Substitutions in a nanobody against a cadherin domain of protocadherin gamma-B6

A proline on a loop of the target sits amid a cluster of nanobody side chains, offering them a small nonpolar ring to pack against. The target is a cadherin domain of human protocadherin gamma-B6, and the binder is a 120-residue nanobody. Every structure and every change in binding described here comes from computation, not experiment.

Target sequence: SRDEYRISLSENLPPGSPVLQVTATDQDEGVNAEINYYFRSTAQSTKHMFSLDEKTGMIKNNQSFDFEDVERYTMEVEAKDGGGLSTQCKVIIEILDENDNSPEI

Starting nanobody: QVQLQESGGGLVQPGGSLRLSCAASGLTSSIDLESWYRQAPGKERELVATTFLRTGTTQYADSVKGRFTISRDNAKNTVSLQMNSLKPEDTAVYYCNLIYYRDGRYHNYWGQGTQVTVSS

In silico complex, binder last:
Amino acid sequence: SRDEYRISLSENLPPGSPVLQVTATDQDEGVNAEINYYFRSTAQSTKHMFSLDEKTGMIKNNQSFDFEDVERYTMEVEAKDGGGLSTQCKVIIEILDENDNSPEI
Amino acid sequence: QVQLQESGGGLVQPGGSLRLSCAASGLTSSIDLESWYRQAPGKERELVATTFLRTGTTQYADSVKGRFTISRDNAKNTVSLQMNSLKPEDTAVYYCNLIYYRDGRYHNYWGQGTQVTVSS
């Protein structure tokens, strides 16, 4: 686990694809075996583009990316244990333009 | 430098089987997850199967459940897709995809693809 996750993705990634799994660090937040993951302070448009599995921390894209529309998504994910202790991390997803370079010749 | 090599594609009759393999070379880092995608002509690329290396969990598209099995050989650093009971609608280019960590960030890397054709 990390306080910041950064990934670069092709805009061609199909909807429903796994993007990144966030995990709470072992023992930083306590000893409770049940960790739940939530988006925190995240724009509604970003929440529309991504889903977060509460139990596993897996992030998937809900829709295709469009580099010319949005090149970068930032979100905060909160991990809470059953004892009420929590931690947060930042997730930064950068979209790469597959057609940014024109053919040469 | 990282290289992915898919193999095992080809022409097969309906009801047949193929085993695809994806070998990764040039990696010194742990892979976080490996996936197979496919793209038929004129269609969007779609997820077929995923294995999560830290948990060992697998996921499959509904259209292939019970017919396809994703597996990994850690000693050979390869991921495989066993495809049984193949149908004409499974015809596509199949792509291997990795997510791995290097130099402070996660990288998503695609193979070049291998053609699978199911036809009588």

Residues are numbered sequentially along each chain, without an antibody numbering scheme. At the start, binder L33, L47, T50 and F52 surround that proline, target P18, while the CDR3 loop lies along the target's first strand. Each variant is compared with the parent, the best design up to that point. Substitutions are always in the binder.

The first variant is L33→Y/Y106→W. In CDR1, L33 packs on target P18. In CDR3, Y106 rests against target Y5, I7 and L20, hydrogen bonds to R2 and pairs backbones with R6. The result is a large predicted loss, with no reliable binding mode to inspect. Both side chains grow, so crowding is a plausible cause.

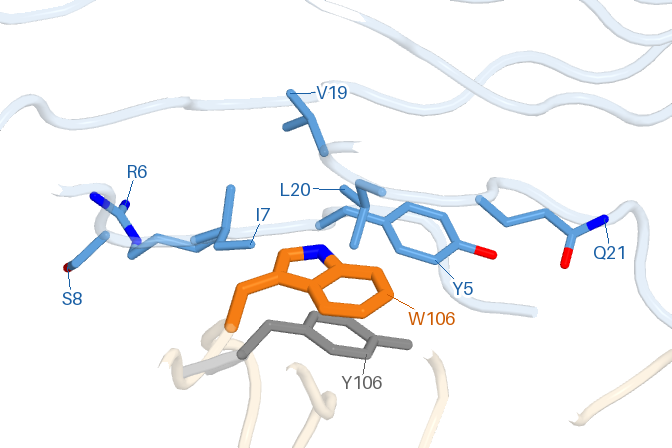
Y106→W overlaid on the parent's pose near target Y5, I7 and L20, with the old side chain gray, the new one orange and target residues blue. Dashes in these pictures mark polar contacts in a single prediction; the description keeps to bonds found in a majority of the models.

G104→R/Y109→R alters two CDR3 positions that make no steady contact with the target. The pair is predicted to boost binding and becomes the parent. Neither arginine finds a steady partner, so the contacts do not explain the gain. Added positive charge may suit a target rich in acidic residues.

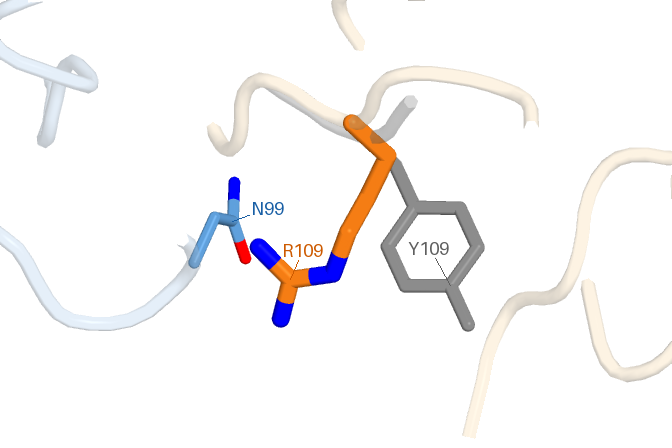
Y109→R shown with target N99.

I99→Y/Y101→D/R105→Y also falls within CDR3. I99 packs on target I7 and V19, and Y101 on target R2. R105 lies against the like-charged target R6, hydrogen bonds to S8 and forms a salt bridge with E94. The variant is predicted to be severely damaging, and its placement is uncertain. Extra bulk at 99 or the missing salt bridge could each contribute.

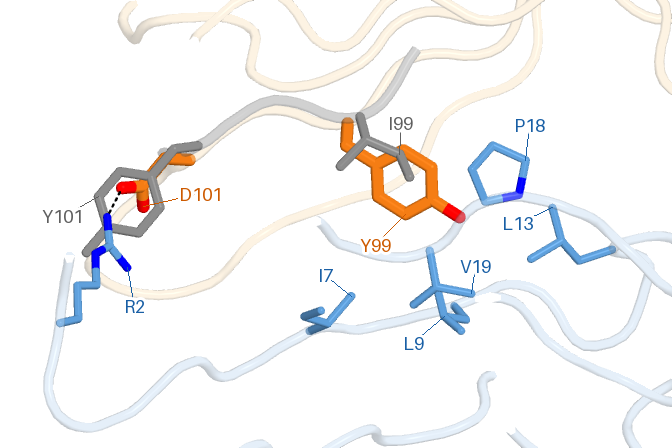
I99→Y and Y101→D shown with target R2, I7 and V19.

In R54→N/Y106→E, the CDR2 arginine sits near the like charge of target R2, while Y106 packs on Y5, I7 and L20 and now pairs backbones with both R6 and S8. Predicted binding falls sharply, and no dependable pose emerges. Any relief of repulsion is probably outweighed by putting a carboxylate against nonpolar side chains.

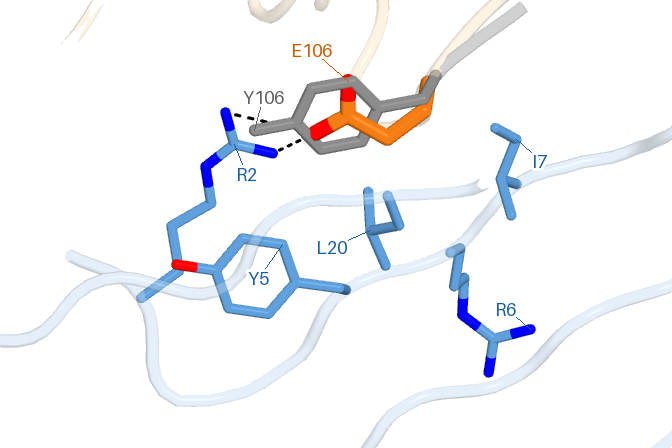
Y106→E shown with target R2, Y5, I7 and L20.

Q59→G/I99→R/Y106→W replaces a CDR2 glutamine that hydrogen bonds to target K60, along with the residues covering target V19, I7 and L20. A large predicted loss follows, again without a trustworthy pose. Tryptophan at 106 has now accompanied two such losses, which suggests a poor fit but does not prove it.

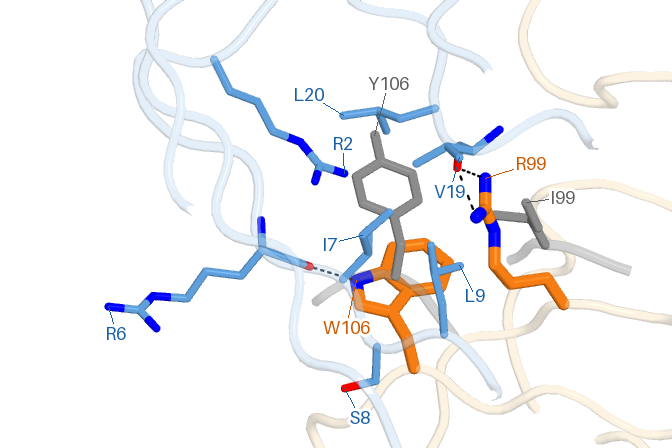
Y106→W and I99→R shown with target R6, I7, V19 and L20.

With L33→I/R105→P, the outgoing leucine touches target P18 and M58, and the outgoing arginine touches R6, S8 and E94. This is predicted to diminish binding. The nanobody shifts, leaving I33 on target P18 and L20 and P105 only grazing R6. Binder I99 loses target I7, and Y106 loses Y5 and its hydrogen bond to R2. Proline is the likelier cause, since it removes the arginine's polar contacts and constrains the backbone beside the strand pairing.

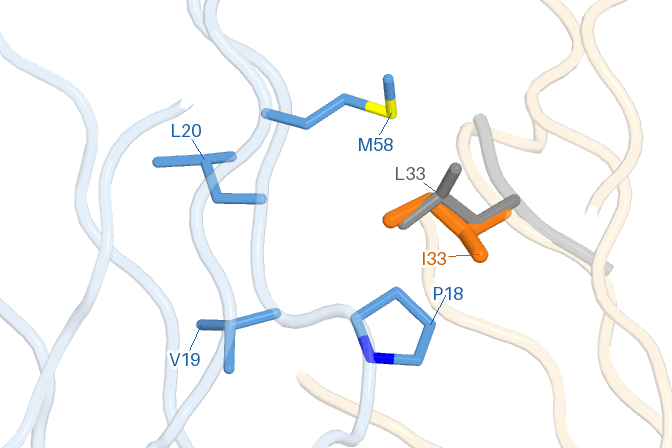
L33→I shown with target P18, L20 and M58.

Y101→I/Y106→F replaces the two tyrosines that contact target R2, one by packing and the other by a hydrogen bond. The outcome is a predicted loss. I101 makes no steady contact. F106 keeps the backbone pairing and packs on target R2, I7 and L20, but loses Y5 and has no hydroxyl to offer. Although binder R54 gains a bond to the backbone of target Q21, the weaker hold on R2 probably matters more.

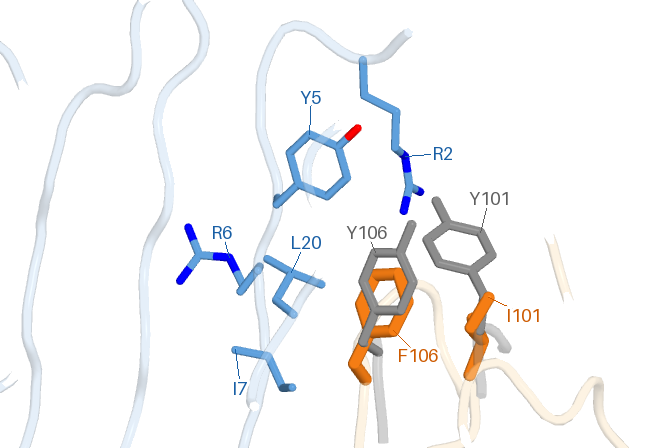
Y106→F and Y101→I shown with target R2, Y5, I7 and L20.

T50→I/Y101→L changes a CDR2 threonine lying on target P18 and the tyrosine lying on target R2. It is predicted to diminish binding greatly, and the model finds no convincing placement. Leucine lacks the flat aromatic face that suits arginine, and isoleucine may crowd the proline.

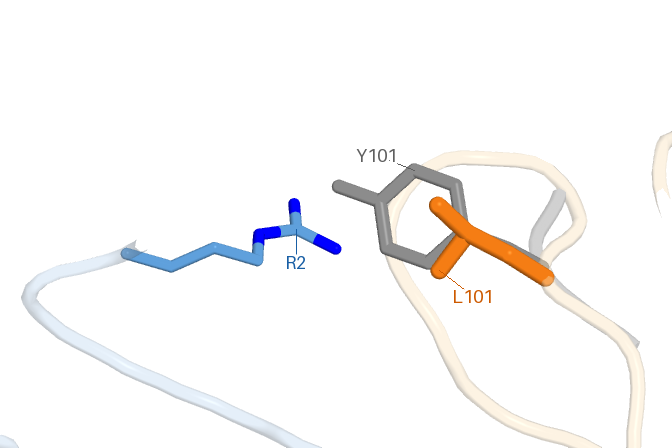
Y101→L shown with target R2.

In Y101→D/R109→Y, the tyrosine packs on target R2, and the arginine has no steady partner. This combination is predicted to be damaging. D101 forms a salt bridge with R2, Y109 packs on target P103, and CDR2 gains contacts with target Q21. However, binder Y106, N108 and W110 lose target Y5, L9 and L13, respectively. The salt bridge apparently cannot make up for that lost packing.

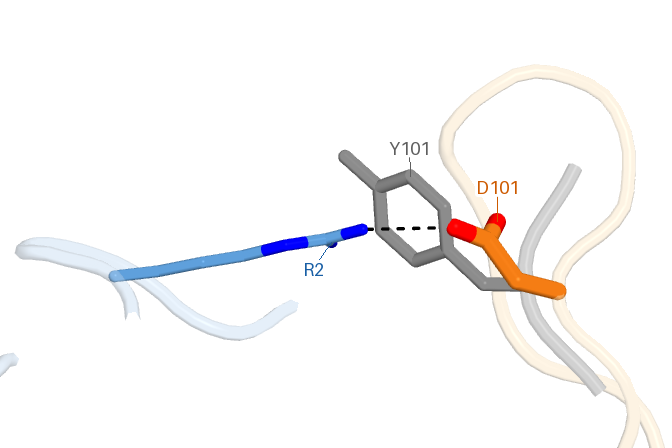
Y101→D shown with target R2.

L33→N/I99→R/Y101→A exchanges side chains that pack on target P18 and M58, on I7 and V19, and on R2. Predicted binding declines. The pose moves, with N33 scarcely reaching P18, A101 making no steady contact and R99 hydrogen bonding to the backbone of P18 and V19. CDR2 gains contacts, but binder Y106 loses target Y5, L20 and its pairing with R6. New polar bonds seem a poor trade for nonpolar coverage here.

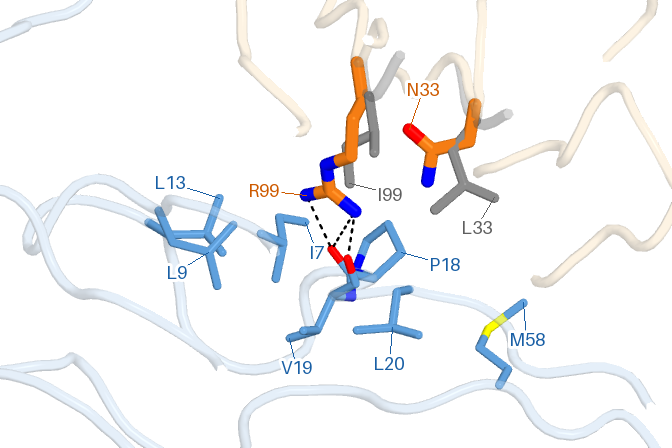
I99→R and L33→N shown with target I7, P18, V19 and M58.

R105→T/Y106→T acts on the stretch of CDR3 that runs along target Y5 to S8 and reaches E94. The predicted loss is large, and the binding mode is unresolved. Threonine suits strands, but is probably too short to reach E94 or cover I7 and L20.

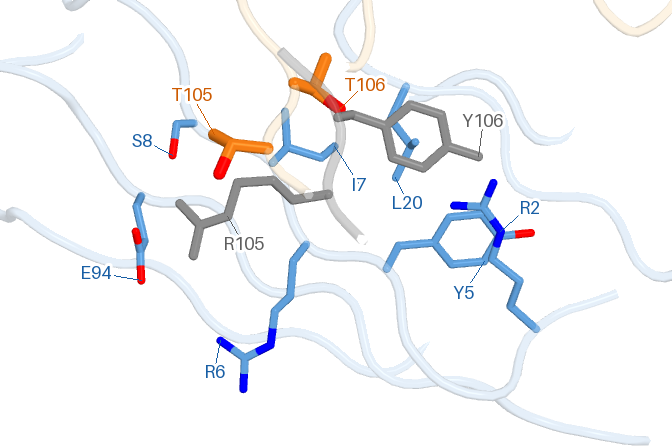
Y106→T and R105→T shown with target R6, I7, S8, L20 and E94.

L33→K/Y106→K replaces the leucine on target P18 and M58 and the tyrosine on target Y5, I7 and L20. Binding is predicted to suffer badly, with no credible pose. Both lysines would bring charge onto nonpolar surfaces, so any benefit from positive charge likely depends on its location.

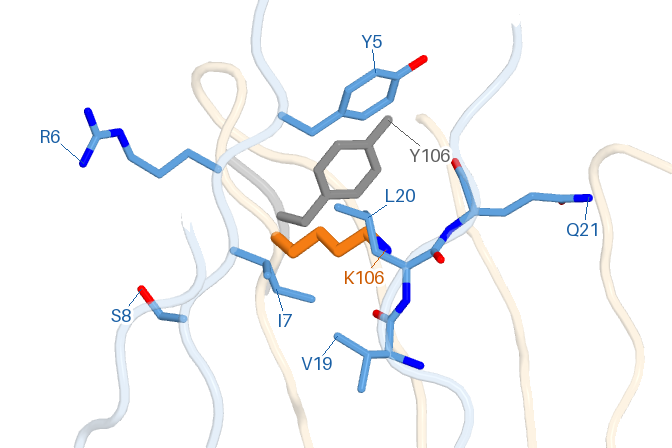
Y106→K overlaid on the parent's pose near target Y5, I7 and L20.

In Q59→W/N108→Q, the glutamine hydrogen bonds to target K60, and the CDR3 asparagine packs on target L9. The pair is predicted to be advantageous and is carried forward. W59 only brushes K60, whereas Q108 keeps L9 and adds a hydrogen bond to the backbone of target S10. Binder F52 and T55 also gain contacts with target Q21. The longer reach of Q108 is a plausible source of the gain, though it is not tested alone.

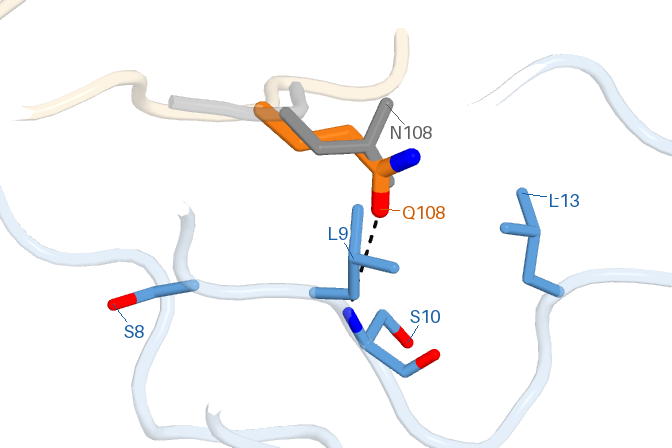
N108→Q shown with target S8, L9, S10 and L13.

T55→L/D103→R replaces a CDR2 threonine that packs on and hydrogen bonds to target Q21, and a CDR3 aspartate with no steady contact. A predicted gain makes this the new parent. L55 packs on target Q21 and T56, and R103 hydrogen bonds to the backbone of target I105. Binder H107 and W110 pick up target E104 and D100, while R45 and T50 lose target P14 and P18. Reversing the charge may help CDR3 settle against the target's acidic C-terminal segment.

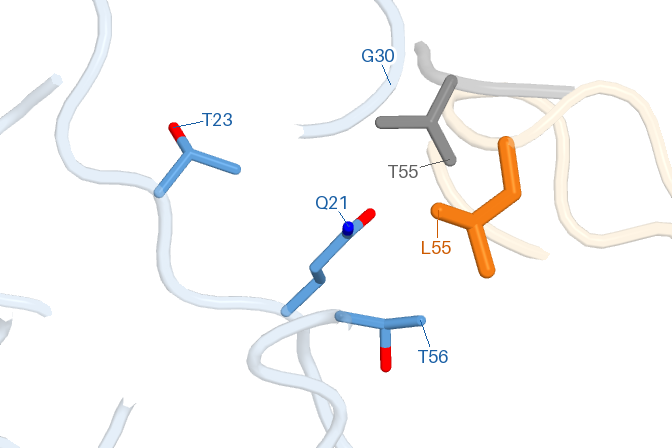
T55→L shown with target Q21, T23 and T56.

L33→I/F52→Y/W59→Q changes two residues that pack on target P18 and M58, and a tryptophan that now has no steady partner. These substitutions are predicted to boost binding, and all are kept. I33 and Y52 preserve the packing, and both Y52 and the restored Q59 hydrogen bond to target K60. Binder R54 also bonds to the backbone of target Q21. Engaging the lysine probably helps, and the presence of I33 here supports blaming proline for the loss with L33→I/R105→P.

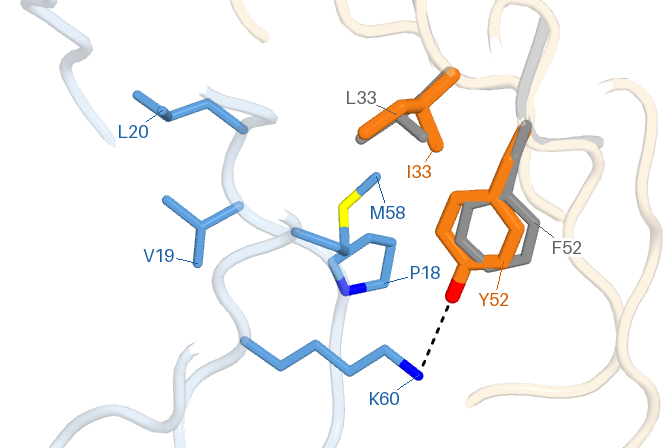
L33→I and F52→Y shown with target P18, M58 and K60.

In L55→K/R109→S, the leucine rests on target Q21 and T56. The arginine by now packs on target N101 and hydrogen bonds to the backbone of S102. The variant brings a predicted loss. K55 hardly contacts its neighbors, and S109 has no steady partner. Binder Y52 and Y100 also lose hydrogen bonds to target K60 and E104. Both edges of the interface seem to loosen.

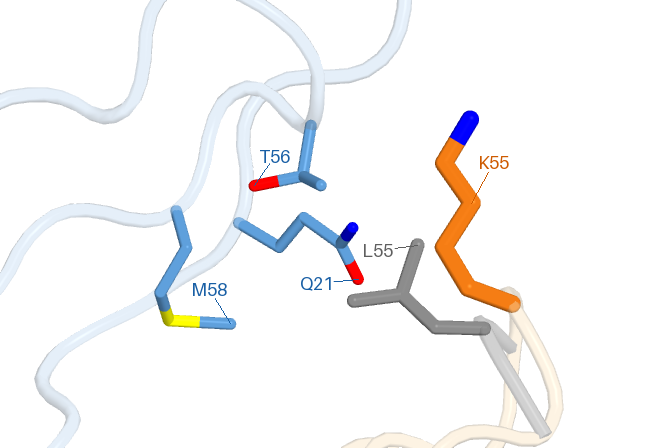
L55→K shown with target Q21, T56 and M58.

L55→T/Y101→E replaces the same leucine on target Q21 and T56, plus the tyrosine that now both packs on and hydrogen bonds to target R2. It is predicted to diminish binding. T55 makes no steady contact, while E101 forms a salt bridge with R2. As with aspartate, charge pairing may be worth less than the aromatic ring, although the lost leucine could also explain the result.

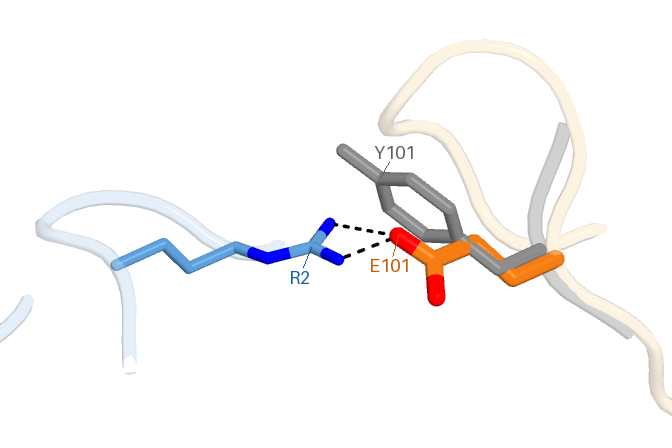
Y101→E shown with target R2.

I99→P/Y100→G changes the CDR3 isoleucine on target V19 and a tyrosine that packs on and hydrogen bonds to target E104. The prediction is a large loss. Neither new residue holds a contact, the nanobody shifts, and binder Y101 and R54 lose their bonds to target R2 and Q21. Proline followed by glycine probably reshapes the base of the loop as well as stripping its contacts.

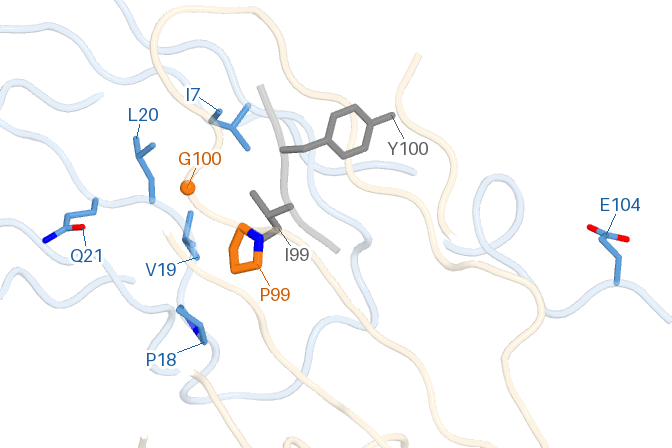
I99→P and Y100→G shown with target I7, V19 and E104.

The best design overall is the variant formed by L33→I/F52→Y/W59→Q. Relative to the start it carries L33→I/F52→Y/T55→L/D103→R/G104→R/N108→Q/Y109→R. It is predicted to bind far better, with a confidently modelled interface.

Final nanobody: QVQLQESGGGLVQPGGSLRLSCAASGLTSSIDIESWYRQAPGKERELVATTYLRLGTTQYADSVKGRFTISRDNAKNTVSLQMNSLKPEDTAVYYCNLIYYRRRRYHQRWGQGTQVTVSS

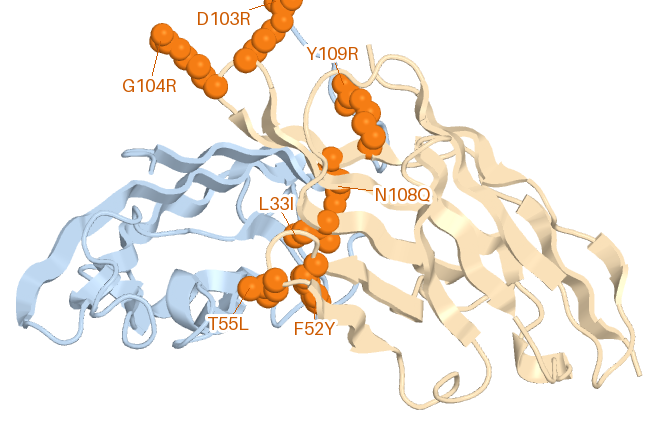
The final complex, with the target pale blue, the binder pale orange and side chains that differ from the start as orange spheres.

Since the substitutions come in groups, preferences at single positions remain inferences. Above all, the predictions favor a CDR3 that pairs with the target's first strand. They keep tyrosine at binder 106 to cover target Y5 and I7, tyrosine at 101 against target R2, arginine at 105 by target R6 and S8, and isoleucine at 99 on target V19. Every variant that replaces one of these brings a predicted loss.

Around that core, the predictions favor an aliphatic side chain at binder 33 and tyrosine at 52 over target P18 and M58, with Y52 and Q59 bonding to target K60. Leucine at 55 suits target Q21 and T56, and glutamine at 108 reaches the backbone of target S10. The target's C-terminal segment is met by binder Y100 and arginines at 102, 103 and 109. The predictions disfavor charged side chains on the nonpolar patches, extra bulk at 106, proline at 99 or 105, and trading the ring at 101 for a salt bridge.